# A nanobody against a DUF4176 protein

The target is a DUF4176 domain-containing protein from Clostridia. Its binding site combines hydrophobic side chains on strands with largely polar loops.

Target sequence: MFTGVLPIGSVVLLKNSTKKLMIIGFAQVSANDPDKVYDYVGCVFPEGFIGPDQTFLFDSHQVEKIFAVGYQDEEQMSFKTRVDEALAEIRRKESETQNEKE

Starting nanobody: EVQLQASGGGLVQAGGSLRLSCAASRSFLSDFGMGWYRQAPGKQRELVASITVKGSTNYPDSVKGRFAISRDNAENTVYLQMNSLKPEDTAVYYCNTISGRSRAFWGQGTQVTVSS

Predicted starting complex, target first:
């Protein structure tokens, strides 16, 4: 499997959906699930951001198809490295919490 | 602000039935597989019913045969029919997408209380 986050502007389809999303951000929590940090936030495609009720939080494993990869350059790749490192640490801590649930 | 708001909860005796509804102000519900989740105090939220975009349903053993999820795309509404309710079903019930999480937030949910 590949690793690391897709750049903002990437267009994807999630499993169990028929509406494309465009990635607009990273590493966010839902107010109703504050212990879970998601890899991405996306808006509906092609409409773009039309309101918070049409944005979605999701993880890389939920992506079924990638239609386009967003713009990449040195600045974006440097940011991606920081995001990938932060998410890796978050996932390690989540794994420890799961193992300590008794 | 628009939310995925579950409604239809209440107090019911064991063995009784309730039907929950989940609606949003926009017609995105047909584009996504949907699920019902519940959370009792001090417990993690758990999925209790799901329906895919193609209409396939799935349930954990704890509710299988007692709960039924359905969707009305014309009304942009997802339902949960709960039968043969048990005190263990007492929880706040929520709806959301089953792949990804809509930022329309879960809302406050709808309380289901099953008395013995």
């Amino acid at each position: 499997m590949f690793t690391g986050v897709l750049p903002i502007g990437s267009v994807v389809l999630l499993k169990n959906s028929t509406k494309k999303l465009m990635i607009i951000g990273f590493a966010q929590v839902s107010a109703n699930d504050p212990d879970k940090v998601y890899d991405y936030v996306g808006c509906v495609f092609p409409e773009g951001f039309i309101g918070p009720d049409q944005t979605f939080l999701f993880d890389s494993h939920q992506v079924e198809k990638i239609f386009a990869v967003g713009y990449q350059d040195e600045e974006q790749m440097s940011f991606k490295t920081r995001v990938d490192e932060a998410l890796a640490e978050i996932r390690r801590k989540e794994s420890e919490t799961q193992n300590e649930k008794e | 602000e628009v939310q995925l708001q579950a409604s239809g909860g209440g107090l019911v005796q064991a063995g009784g039935s309730l039907r929950l509804s989940c609606a949003a102000s926009r017609s995105f519900l047909s584009d996504f597989g949907m699920g019902w989740y519940r959370q009792a105090p001090g417990k993690q939220r758990e999925l209790v019913a799901s329906i895919t975009v193609k209409g396939s349903t799935n349930y954990p053993d704890s509710v299988k045969g007692r709960f039924a999820i359905s969707r009305d795309n014309a009304e942009n509404t997802v339902y949960l029919q709960m039968n043969s309710l048990k005190p263990e079903d007492t929880a706040v019930y929520y709806c959301n997408t089953i792949s990804g999480r809509s930022r329309a937030f879960w809302g406050q949910g709808t309380q289901v209380t099953v008395s013995s």

All structures and binding outcomes here are computed rather than measured. Mutations are always in the binder, and each variant is compared with the parent sequence, the best design up to that point.

## CDR1 and the target's N16 loop

Q: Binder S30 grazes target T18, and binder G33 shares a backbone hydrogen bond with target N16. Does S30P+G33V outperform the parent sequence at binding?

A: No, it is predicted to underperform and is dropped. No reliable pose emerges. Proline restricts the backbone and valine adds bulk, so either might distort the loop.

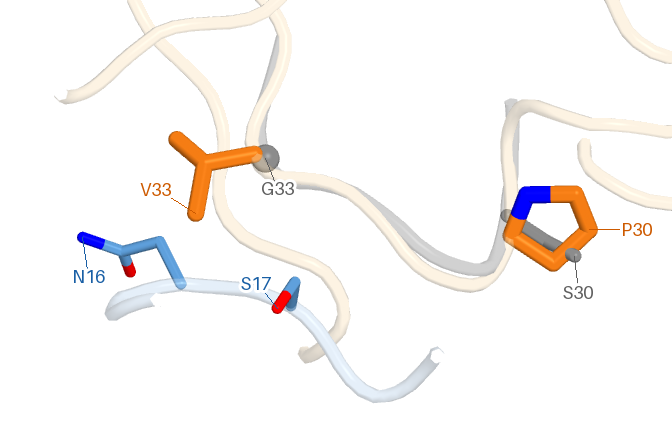
S30P+G33V laid onto the parent's pose near target N16 and S17, with old side chains gray, new ones orange and target residues blue. Each close-up shows one of several predicted models, with close polar atoms joined by dashes; only those that persist from model to model count as bonds in the text.

## CDR3, CDR1 and the surface around target F56

Q: Binder R103 hydrogen-bonds to target Q28 and pairs backbones with target T55. What does R103Q do to complex formation?

A: It is predicted to leave it about the same, so the parent stays. Glutamine rests against target L57, and binder F28 gains contact with target Q54, perhaps offsetting the lost bonds.

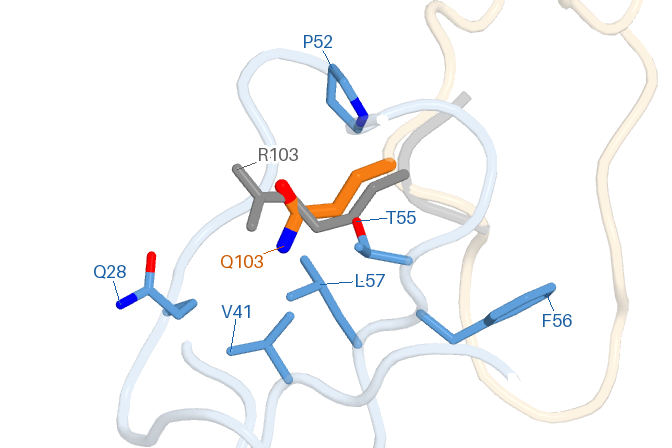
R103Q with target Q28, T55 and L57.

Q: Binder R26 brushes target Q54, while binder S99 hydrogen-bonds to the backbone of target K15. Does R26S+S99Q loosen the binder's hold?

A: No, the predicted hold becomes firmer, and both mutations are kept. S26 has no steady contact, but Q99 lies against target F56 and bonds to the backbone of target L57.

The pose shifts: binder G100 pairs backbones with target L57, and binder R101 bonds to target S30 and D53, while binder D31, G33 and R45 lose hydrogen bonding. Glutamine's longer reach may encourage this arrangement, though neither mutation is tested alone.

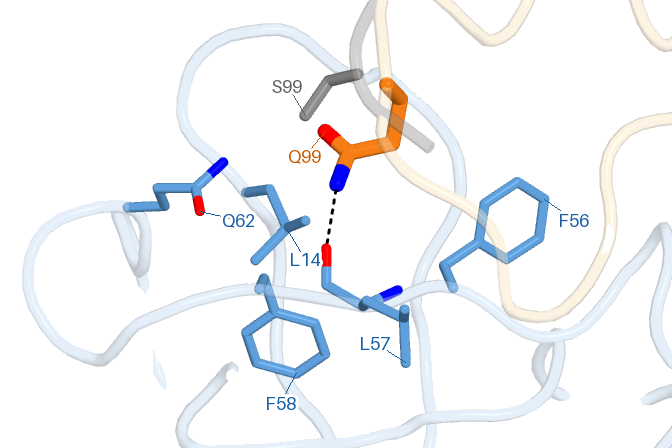
S99Q, with the old binder laid onto the new pose, near target F56 and L57.

Q: Binder I98 skims target N16. Binder R103 now sits against target A31 and P52, pairing backbones with the latter. Does I98T+R103Q favour or disfavour binding?

A: It favours predicted binding and becomes the parent sequence. T98 still skims target N16, and Q103 only grazes target P52 and D53, so the contacts do not explain the gain. R103Q alone is neutral in the earlier pose, which cannot settle its role here.

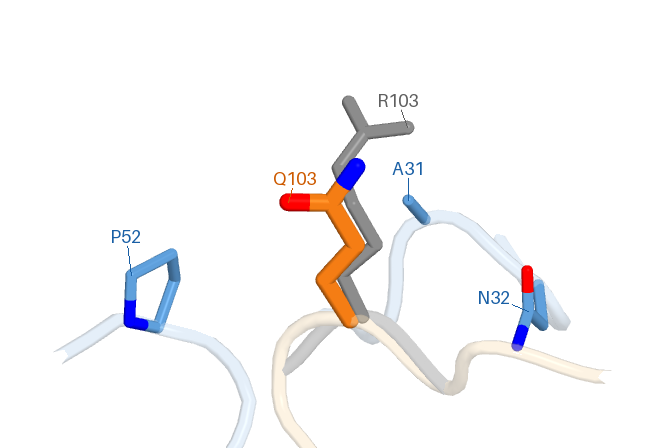
R103Q with target A31, N32 and P52.

Q: Binder D31 hydrogen-bonds to target T18 and touches target K19, while binder Q99 engages target F56 and L57. Is D31T+Q99N likely to gain or lose affinity?

A: It is predicted to lose a great deal and is discarded, with no dependable pose. Asparagine may be too short to replace glutamine, although branched threonine could also be responsible.

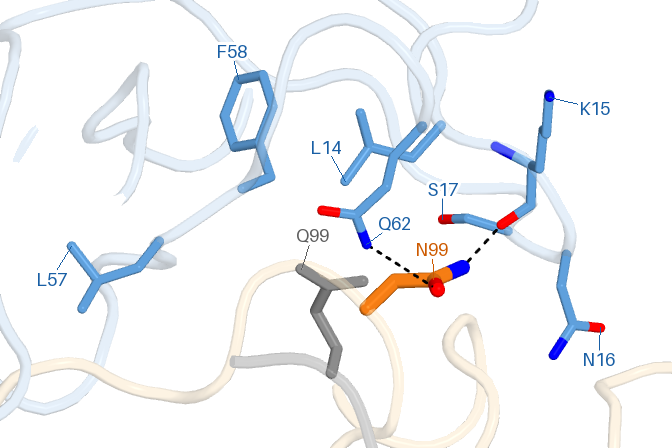
Q99N with target L14, L57 and F58.

Q: Binder S102 pairs backbones with target A31 and T55, and its hydroxyl bonds to T55. Binder Q103 grazes target P52 and D53. Does S102A+Q103R outperform the parent sequence?

A: No, they are predicted to perform alike, and the parent stays. A102 keeps the backbone bond with target T55, and R103 pairs backbones with target P52. The hydroxyl may be dispensable, or arginine may compensate for its loss.

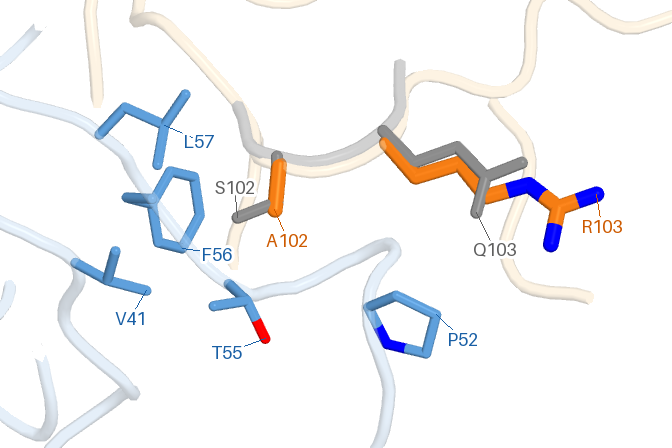
S102A+Q103R with target P52 and T55.

Q: Binder R101 bonds to target S30 and D53 and lies against target F56. The backbone of binder A104 bonds to target N32. How does R101L+A104G affect complex formation?

A: Complex formation is predicted to be strongly disfavoured, so neither mutation is kept. Both new residues make only glancing contacts, although binder W106 gains contact with target N32. Leucine cannot supply arginine's side-chain hydrogen bond, and glycine may slacken the loop.

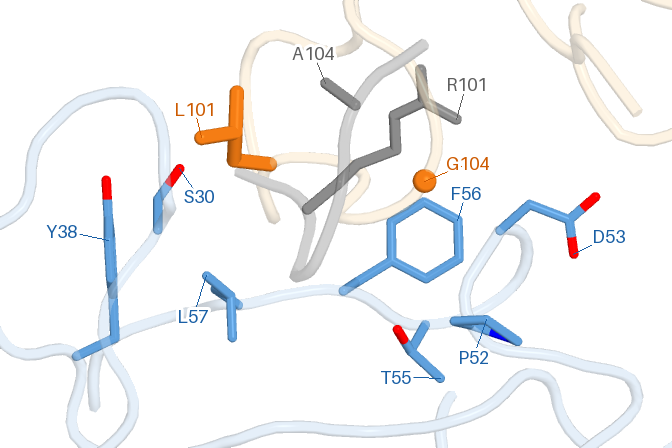
R101L+A104G with target S30, D53 and F56.

Q: Binder R101 reaches target S30, D53 and F56, and binder S102 bonds to target A31 and T55. Does R101Y+S102R reduce the hold?

A: Yes, the predicted hold is greatly reduced, and the variant is dropped without a trustworthy pose. An arginine one position along apparently cannot stand in for the original, and may itself crowd the paired backbones.

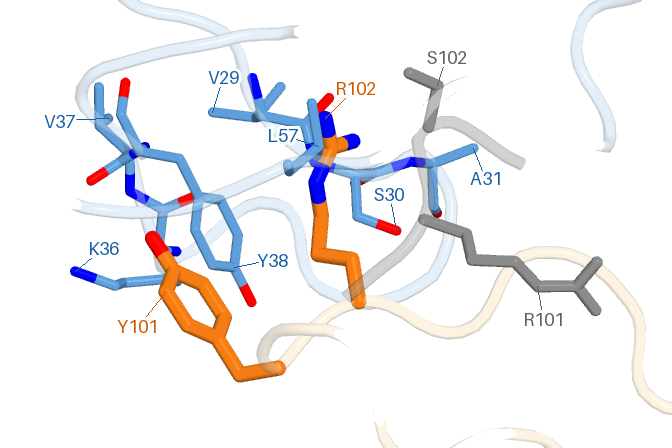
R101Y+S102R laid onto the parent's pose near target S30, A31 and Y38.

## CDR1 beside target K19

Q: Binder D31 bonds to target T18 through both backbone and side chain, and touches target K19. Does D31S favour or disfavour binding?

A: It favours predicted binding and is carried forward. S31 holds target T18 through backbone hydrogen bonds. Elsewhere, binder Q103 settles against target P52, and binder V2 loses its bond to target D53. The negative charge seems unnecessary despite the nearby lysine, and a small neutral residue may be easier to withdraw from water.

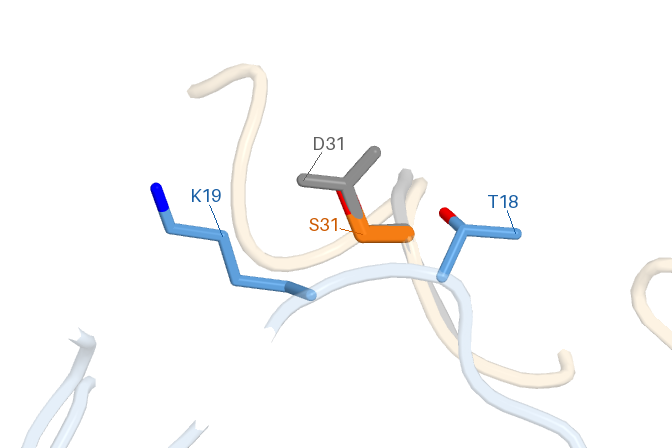
D31S with target T18 and K19.

Q: Binder F28 nestles against target K19, V44, E47 and I50. Is F28L likely to gain or lose affinity?

A: Likely neither: predicted affinity holds, and the parent stays. Leucine contacts target V44, Q54 and F56. Binder V2 regains its bond to target D53, while binder L29, S31 and G33 lose interactions. This patch seems to accept either hydrophobic side chain, with some rearrangement.

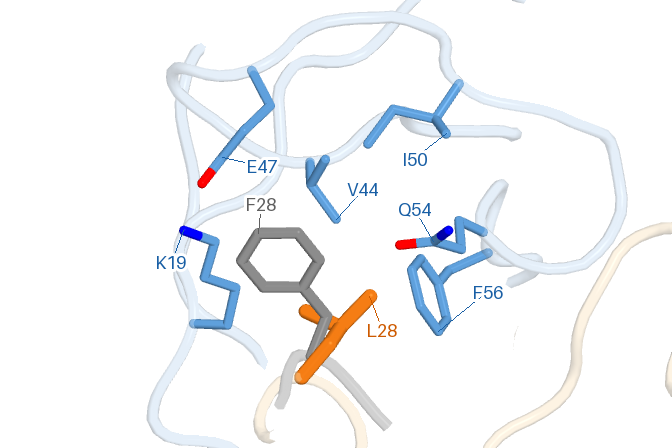
F28L with target K19, V44, Q54 and F56.

## The CDR loops around target F56 and S17

Q: Binder R101 bonds through its backbone to target S30, while its side chain bonds to the backbone of target D53. It also rests on target D53 and F56. Does R101N outperform the parent sequence?

A: No, it is predicted to underperform by a wide margin and is set aside. Asparagine keeps the bond to target S30 and finds the backbone of target T55, but gives up target D53 and F56. Binder Q103 also loses its backbone pairing with target P52. This single mutation suggests that polarity is insufficient without arginine's reach or charge.

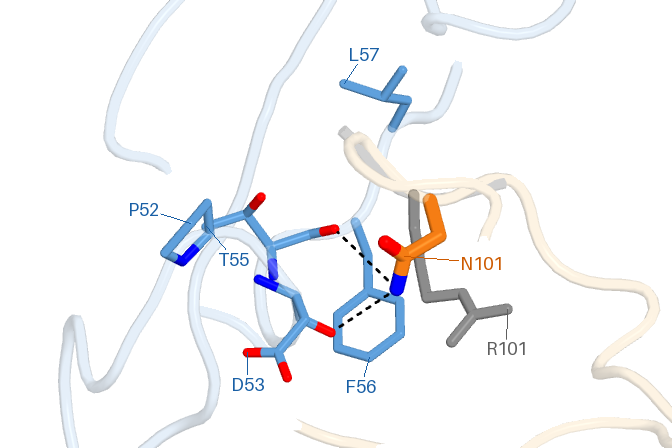
R101N with target D53, T55 and F56.

Q: Binder G100 pairs backbones with target L57, and binder F105 leans on target D53. What does G100W+F105K do to complex formation?

A: It is predicted to be heavily disfavoured, and the parent stays. Tryptophan contacts target L14, F56, F58 and Q62 but loses the backbone pairing, while lysine merely brushes target N32. Binder F28, L29 and Q103 also lose contacts. The large ring may displace the loop, though the lysine could share the blame.

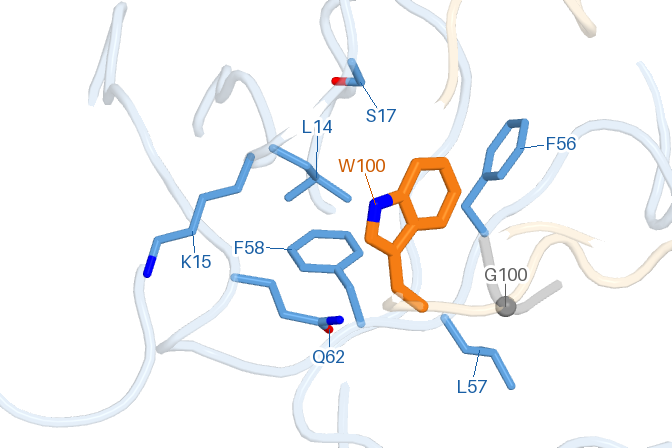
G100W with target L14, F56, L57, F58 and Q62.

Q: Binder F32 fits against target S17, L21 and F56, and binder G100 bonds to target L57. Does F32Y+G100I weaken the hold?

A: Yes, the predicted hold weakens sharply, and the variant is rejected. With no credible pose, we can only suspect a hydroxyl in hydrophobic surroundings, bulk in place of glycine, or both.

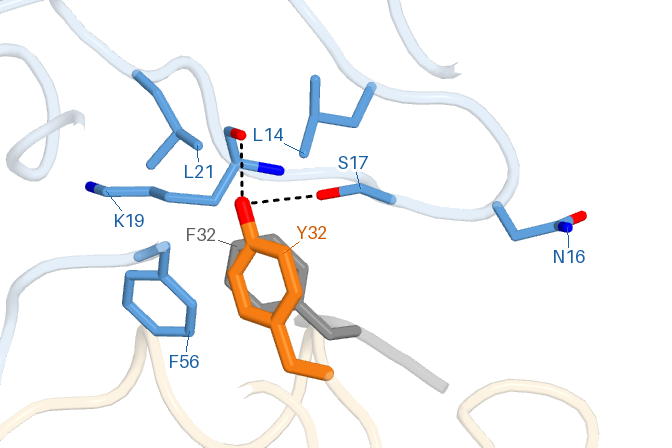
F32Y with target S17, L21 and F56.

Q: Binder R101 engages target S30, D53 and F56, and binder A104 bonds to target N32. Does R101F+A104L favour or disfavour binding?

A: It strongly disfavours predicted binding and is not kept. The pose is uncertain. Phenylalanine lacks arginine's charge and hydrogen-bond donors, and leucine may crowd target N32, but their effects cannot be separated.

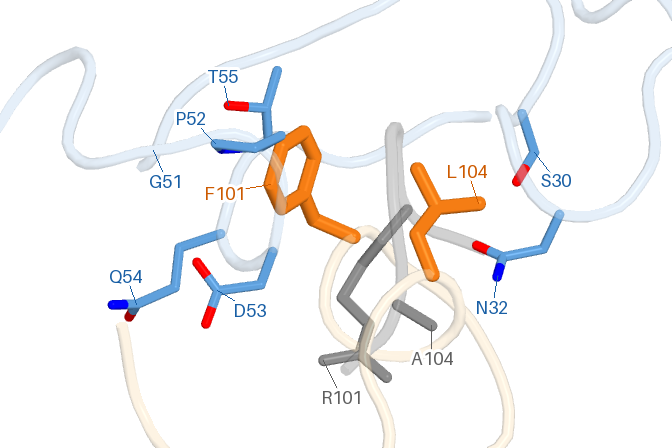
R101F+A104L laid onto the parent's pose near target S30, N32 and D53.

Q: Binder F32 touches target S17, L21 and F56. Binder V53, in CDR2, lies along target N16, S17 and T18, with a backbone bond to N16. Should F32Y+V53Y gain or lose affinity?

A: A large loss is predicted, with no reliable pose, so the parent stays. Both variants carrying F32Y fare poorly, which casts suspicion on the hydroxyl, but each also adds bulk elsewhere.

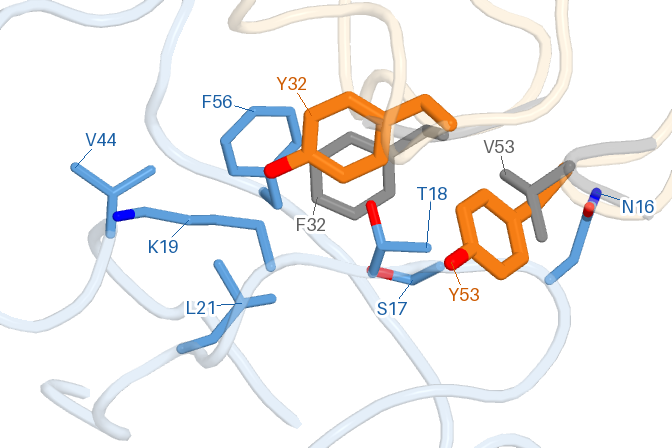
F32Y+V53Y laid onto the parent's pose near target N16, S17, T18 and L21.

Q: Binder R101 contacts target S30, D53 and F56, while binder S102 pairs backbones with target A31, P52 and T55. Does R101Y+S102L outperform the parent sequence?

A: No, it is predicted to fall far short and is dropped. No convincing pose emerges. Losing arginine could be enough, as R101N suggests, and leucine may also obstruct the close approach of the backbones.

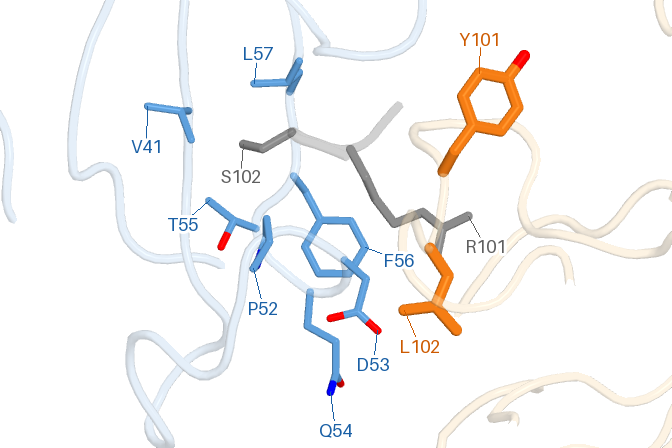
R101Y+S102L laid onto the parent's pose near target P52, D53, T55 and F56.

## The whole interface

The best design carries R26S+D31S+I98T+S99Q+R103Q. It is predicted to bind far better than the starting nanobody, with moderate confidence in the modelled interface.

Final sequence: EVQLQASGGGLVQAGGSLRLSCAASSSFLSSFGMGWYRQAPGKQRELVASITVKGSTNYPDSVKGRFAISRDNAENTVYLQMNSLKPEDTAVYYCNTTQGRSQAFWGQGTQVTVSS

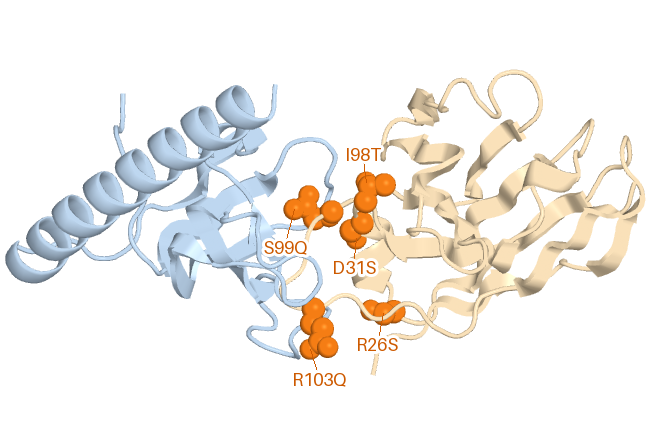
The final complex, with the target pale blue, the binder pale orange and side chains that differ from the start as orange spheres.

What does this target want from a binder? The predictions favour a CDR3 whose backbone bonds to target A31, P52, T55 and L57, while binder L29, F32, Q99 and R101 gather around target F56. The clearest side-chain preference is arginine at binder position 101, since every variant replacing it is predicted to bind far worse. Glutamine at 99, glycine at 100 and small residues at 102 and 104 also appear favoured, on the evidence of paired mutations.

In CDR1, the predictions favour serine over aspartate at 31 and accept phenylalanine or leucine at 28. Binder S31, G33 and V53 hold the target's N16 to T18 stretch through backbone bonds. Avoid replacing binder R101, and be wary of tyrosine at 32 or added bulk at 33, 53, 100, 102 and 104, remembering that none of those additions is tested alone.